# Side-chain edits in a minibinder against an Acinetobacter DUF1871 family protein

The target, a DUF1871 family protein from Acinetobacter: MSEEQKSDLFIQQIQNVLLHDWDPINIRKDASMQDEYDAYIADILDILENEQATAAEIADCLQAIEHDYMGLAKNPARAEEAAGKIWQYFEEFLA

The starting minibinder, 86 residues long: MSAAERLREELKELARESEEALAAGADDERIEELERKLRELTREYKRLKRENPGDPDVIQSGKLVLYVSILILKAFWQGRAMKAAQ

Predicted complex (target, then binder):
């Protein structure tokens, strides 16, 4: 797999986790909103650009979005599960 | 030039700068500068997306934000791998 193909796959994997595993506002079945979370992918990639990055930081980011941008109560279990999947894909992306 | 067209063009330039940084093996200071520029443009993208999500220039800007993000991430980890090999 080329480096470009690996990069495209990783972005797609993050998109899928946000839409299908995190999805705090339940938009995954709305064809007009499939890109609603794409802006947050850049925030996640920025977190990963750090030697001290952890899955917990991704989970904290997702919970901050839930609370500060969406006006929802934080859901740690959902955020931690989504972050763990993103972290596993990141480890695969680096390999 | 609209705000969305300007954003798209700024992201294209940042993409070119990020491609050069990745190819050259940029140092930490350069990577941090690219990160700061991307954060600013990402904030503008989020604002414009809320105002006019169907604008083709907004849609293309979103794709560019992700592309630049990946380039900078690769440049960052490439720099770390090169230091570890020393």
């Amino acid at each position: 797999m080329s480096e470009e193909q690996k990069s495209d796959l990783f972005i797609q994997q993050i998109q899928n986790v946000l839409l299908h595993d995190w999805d705090p506002i339940n938009i995954r079945k709305d064809a007009s909103m499939q890109d609603e979370y794409d802006a947050y992918i850049a925030d996640i990639l920025d977190i990963l650009e750090n030697e001290q990055a952890t899955a917990a930081e991704i989970a904290d980011c997702l919970q901050a979005i839930e609370h500060d941008y969406m006006g929802l109560a934080k859901n740690p279990a959902r955020a931690e599960e989504a972050a763990g999947k993103i972290w596993q894909y990141f480890e695969e992306f680096l390999a | 030039m609209s705000a969305a067209e300007r954003l798209r063009e700024e992201l294209k330039e940042l993409a070119r700068e990020s491609e050069e940084a990745l190819a050259a093996g940029a140092d930490d200071e350069r990577i941090e500068e690219l990160e700061r520029k991307l954060r600013e443009l990402t904030r503008e993208y989020k604002r414009l997306k809320r105002e006019n999500p169907g604008d083709p220039d907004v849609i293309q800007s979103g794709k560019l934000v992700l592309y630049v993000s990946i380039l900078i991430l690769k440049a960052f980890w490439q720099g770390r791998a090169m230091k570890a090999a020393q």

The site on the target was mostly helical, with hydrophobic residues such as I11, L45, L48, F90 and F93 alongside acidic ones such as D46, E49 and the loop residue E51. The starting binder met it mainly through helix 3, with further contacts from helix 2. All structures and binding outcomes here were computed, not measured.

Each round made one edit to the parent, the best design up to that point. An edit was carried forward only if it improved on that parent.

## Helix 3 and the target's L45 to E51 stretch

In round 1, binder edit L73I raised predicted affinity. The leucine, on helix 3, had rested against target L48, E49 and F93. Isoleucine kept L48 and E49 but exchanged F93 for L45 and F90, and the whole binder shifted. Binder L22 and Y67 reached the target's N-terminal helix, while helix 2 lost both the R39 salt bridge to target D46 and the like-charge approach of E35 to that residue. Binder Y45 also left target A39.

Branching closer to the backbone may have suited this hydrophobic surface, although the local fit could not be separated from the change of pose. The I73 design became the parent.

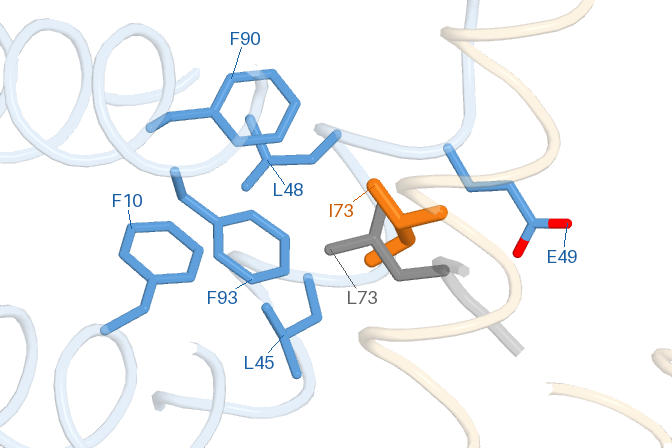
Binder edit L73I among target F10, L45, L48, E49, F90 and F93, with the old side chain in gray, the new one in orange and target residues in blue. These views use one predicted model apiece and draw its polar contacts as dashes; only those that persist from model to model count as bonds in the text.

Round 2 tried R80A, farther along helix 3, and predicted affinity was about the same. Arginine had formed a salt bridge with target E51, which alanine only grazed. Salt bridges near solvent often gain little over the hydration of the separate charges, which may be why this one was dispensable. The parent kept R80.

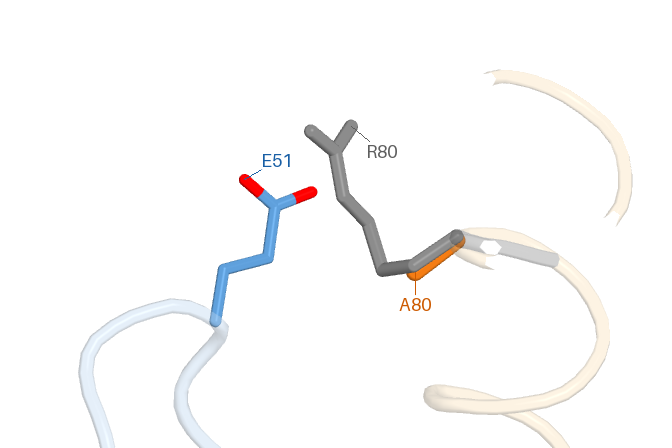
Binder edit R80A beside target E51.

## The flanking contacts of helices 1 and 2

In round 3, L22K on helix 1 was computed to be unfavorable. Leucine had lain against target E3, whereas lysine hardly reached it and formed no salt bridge there despite its opposite charge. Binder Y67 lost target E4 and S7. Contacts gained elsewhere, including a salt bridge from binder K46 to target D43, apparently did not compensate.

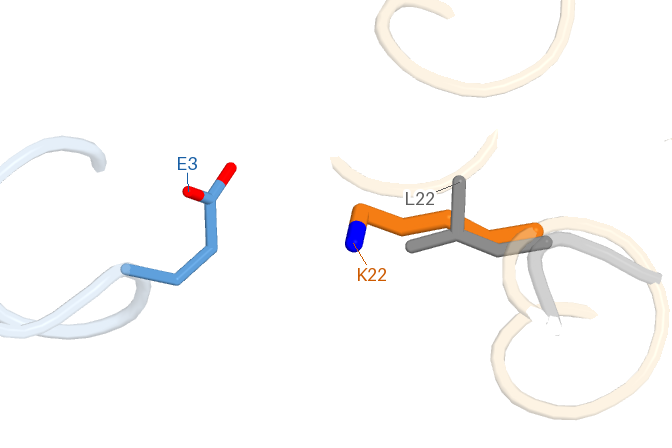
Binder edit L22K near target E3, with the old binder laid onto the new pose.

Round 4 placed I31H on helix 2, and predicted affinity was lower. Isoleucine had only brushed target E49, while histidine leaned on it and formed a hydrogen bond. The added contacts did not explain the loss, a reminder that a new hydrogen bond need not be a net gain.

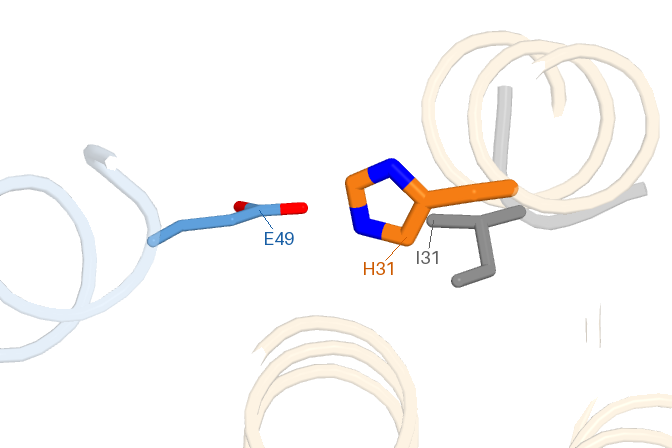
Binder edit I31H beside target E49.

## Helix 3 at the target's loop

The edit in round 5, F76Y, was expected to reduce affinity. Phenylalanine had covered target E49, N50 and E51. Tyrosine gave up E49 and hydrogen-bonded to the backbone of E51. That bond may not have repaid the cost of desolvating and positioning the hydroxyl against the loop.

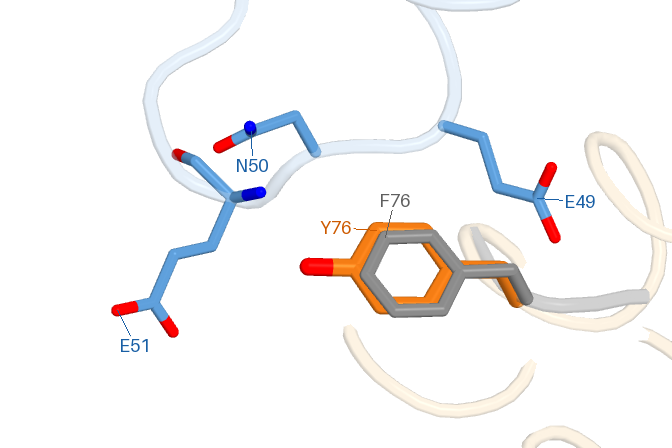
Binder edit F76Y against target E49, N50 and E51.

## The target's N-terminal helix and the adjoining pocket

Round 6 tested I70Y on helix 3, and predicted affinity was essentially unchanged. Isoleucine had sat among target S7, I11, L45 and F93. Tyrosine instead lay along K6 and S7 and hydrogen-bonded to E3, while binder S69 picked up target L45. The new contacts seem to have offset the lost hydrophobic ones, and the parent stayed as it was.

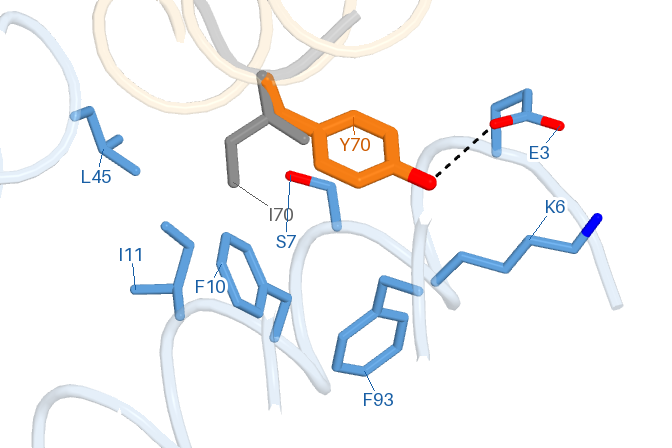
Binder edit I70Y with target E3, K6, S7, F10, I11, L45 and F93.

In round 7, I70L gave much higher predicted affinity. Leucine retained target S7, I11, L45 and F93 and also reached F10. Nearby, binder Y67 and L71 gained contact with target E3, while binder E35 no longer rested on target E49. Leucine and isoleucine are isomers, so the benefit probably came from shape, with the more distant branch filling the pocket better. L70 joined I73 in the parent.

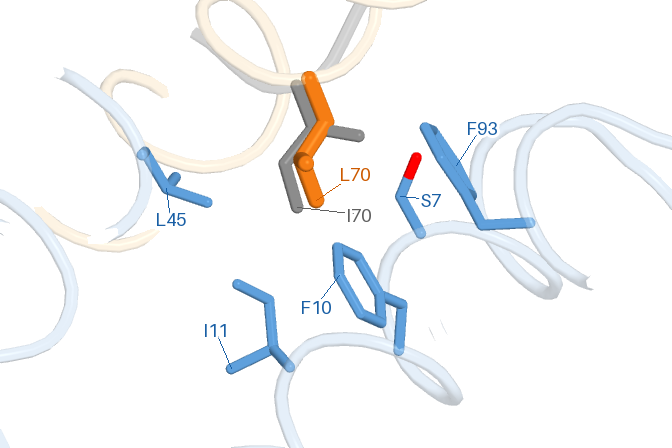
Binder edit I70L among target S7, F10, I11, L45 and F93.

Round 8 returned to helix 1 with L22Y, which lowered predicted affinity. Tyrosine touched target E3 as leucine had, but binder Y67 and L71 lost that residue, and binder K74 lost its hydrogen bond to the backbone of target F93. As with lysine, replacing L22 appeared to unsettle contacts made by helix 3.

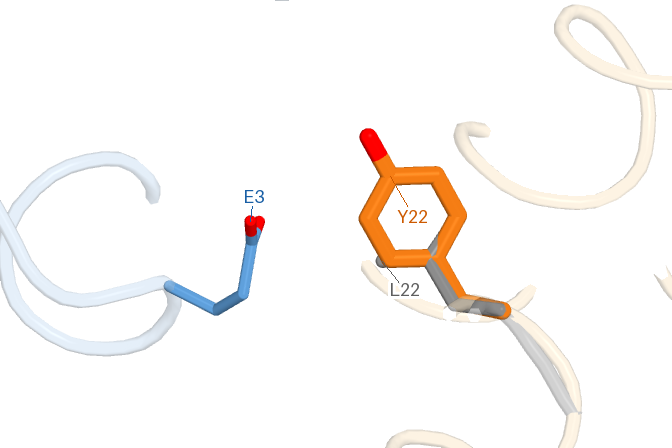
Binder edit L22Y beside target E3.

In round 9, L70F was computed to be strongly unfavorable. Phenylalanine met the same target residues as leucine, S7, F10, I11, L45 and F93, so the contacts alone did not account for the drop. A rigid, bulkier ring may have fitted the pocket poorly. The tyrosine of round 6 had lain mostly outside it, perhaps escaping that cost.

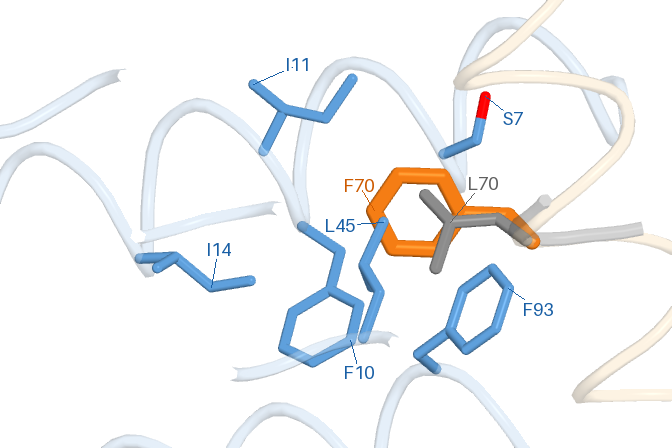
Binder edit L70F among target S7, F10, I11, I14, L45 and F93.

## Along the binding face of helix 3

Round 10 repeated F76Y on the L70 parent, and predicted affinity was again lower. Tyrosine hydrogen-bonded to the backbone of target E51 but lost the phenylalanine's contacts with E49 and N50. Binder W77 also parted from target E51. In both parents, the extra bond came at the expense of packing.

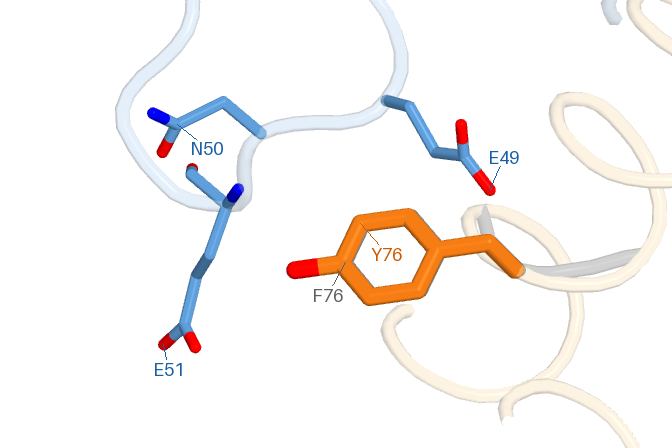
Binder edit F76Y with target E49, N50 and E51.

In round 11, K74N was computed to be roughly neutral. Lysine had made a salt bridge with target E3, hydrogen-bonded to the backbone of F93 and touched F93 and L94, but it also sat near the positive target K6. Asparagine kept only the contact with F93. Relief from repulsion may have balanced the lost interactions, and K74 stayed.

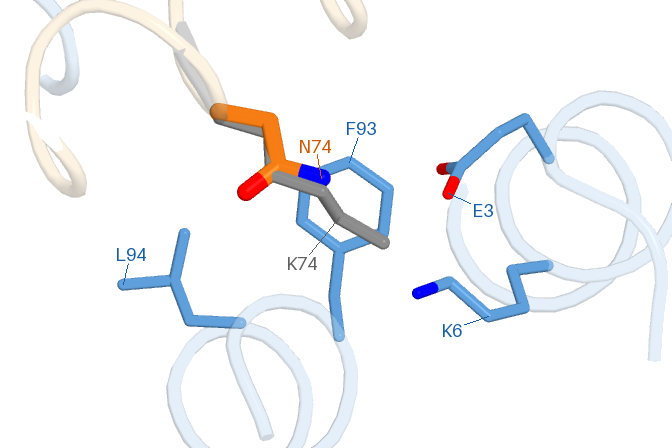
Binder edit K74N with target E3, K6, F93 and L94.

Round 12 introduced S69Q, with little change in predicted affinity. Serine had scarcely reached target L45 and E49, whereas the longer glutamine lay against L45 and hydrogen-bonded to D46. Immobilizing a flexible polar side chain may have cost about as much as those contacts returned. The edit was not kept.

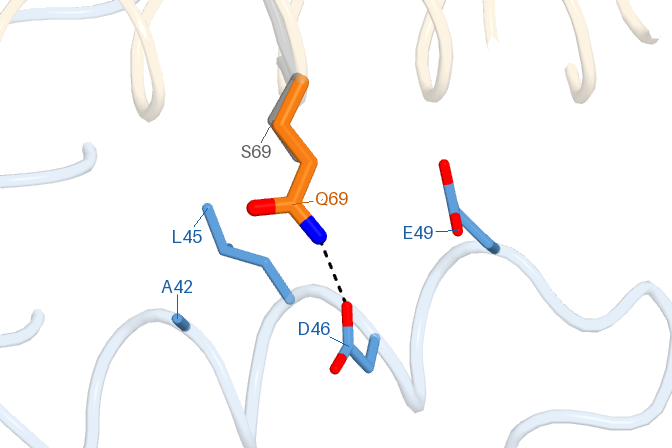
Binder edit S69Q with target A42, L45, D46 and E49.

The edit in round 13, L70K, was expected to reduce affinity sharply. Of the leucine's target partners, lysine retained only L45. It formed salt bridges with target D46 and E49, and the binder took a different pose. Burying a charge among hydrophobic residues is costly, which plausibly drove the rearrangement, and the salt bridges seem to have been a poor substitute for a filled pocket.

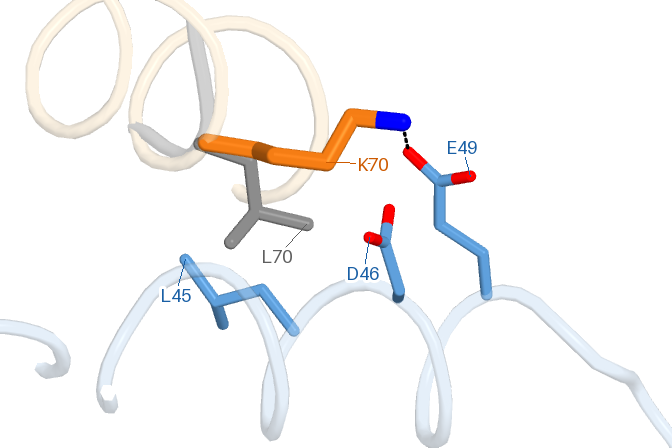
Binder edit L70K with target L45, D46 and E49, with the old binder laid onto the new pose.

Round 14 revisited R80A, and predicted affinity again held about level. Alanine still touched target E51 but could not form the salt bridge. Among other adjustments, binder W77 reached target W87 and binder K74 drew away from target L94. The salt bridge thus looked dispensable in both parents, although R80 remained.

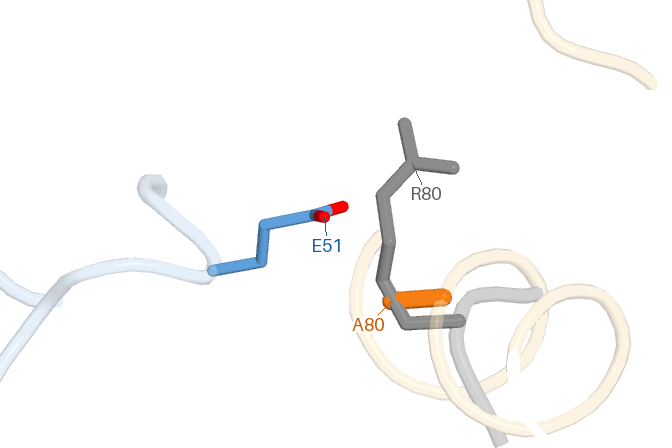
Binder edit R80A next to target E51.

In round 15, I73T was computed to be unfavorable. Threonine held on to target L48 and F90 but lost L45 and E49, and binder W77 lost target E51. Threonine is branched like isoleucine but smaller and polar, so it probably covered this hydrophobic patch less well, even though binder L66 gained target A42 and L45.

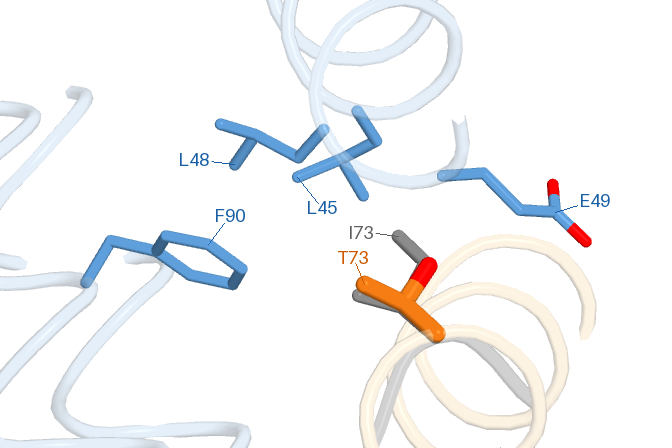
Binder edit I73T among target L45, L48, E49 and F90.

Round 16 made F76A, which was expected to enhance affinity. The ring's contacts with target E49, N50 and E51 disappeared, and alanine made no lasting contact of its own. Binder R80, however, gained a hydrogen bond to the backbone of target E49. Removing the ring may have given arginine access and left this polar loop better hydrated, a reading consistent with the results for the bulkier tyrosine. A76 was carried into the parent.

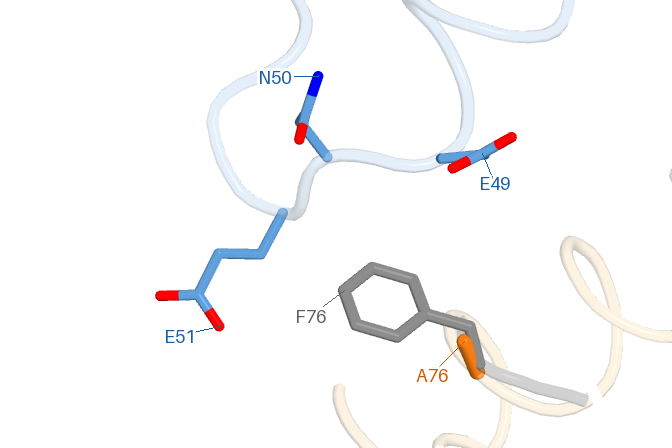
Binder edit F76A with target E49, N50 and E51.

In round 17, Y67F left predicted affinity about where it was. Both rings lay against target E3, E4 and S7, suggesting that the hydroxyl contributed little. The parent kept Y67.

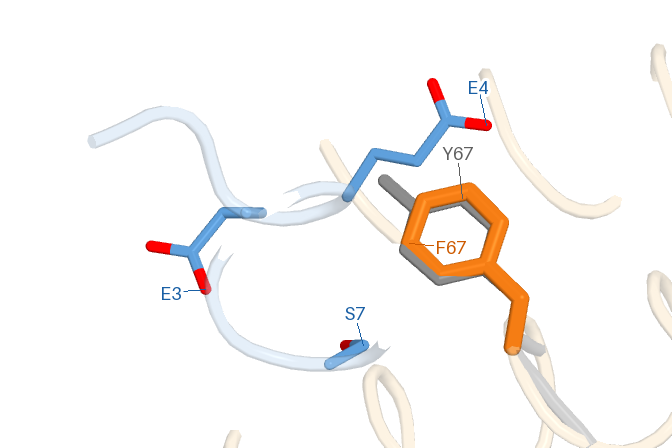
Binder edit Y67F against target E3, E4 and S7.

## The whole interface

The best design combined L73I, I70L and F76A. Its predicted affinity was much higher than that of the start, and its interface was modelled with confidence.

Its sequence: MSAAERLREELKELARESEEALAAGADDERIEELERKLRELTREYKRLKRENPGDPDVIQSGKLVLYVSLLIIKAAWQGRAMKAAQ

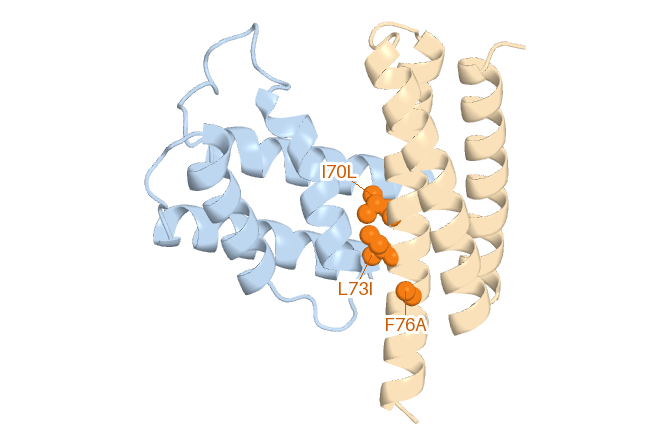
The final complex, with the target in pale blue, the binder in pale orange and side chains that differ from the start as orange spheres.

The predictions favored a binder whose helix 3 presented well-shaped aliphatic side chains to the target's hydrophobic center. Binder position 70 did best with leucine against target F10, I11, L45 and F93, and position 73 with isoleucine against target L45, L48 and F90. Binder W77 extended this surface to target W87, F90 and L94 and hydrogen-bonded to the backbone of L48, though no edit tested its importance.

At the edges, the predictions favored leucine at binder position 22 and a small alanine at 76, and accepted either tyrosine or phenylalanine at 67. Polar contacts from positions 69, 74 and 80 could be added or removed with little effect in the parents tested. The choices to avoid were lysine or phenylalanine at 70 above all, followed by threonine at 73, aromatic rings at 76, lysine or tyrosine at 22 and histidine at 31. Despite the many acidic residues around the site, predicted affinity appeared to depend more on hydrophobic fit than on added salt bridges.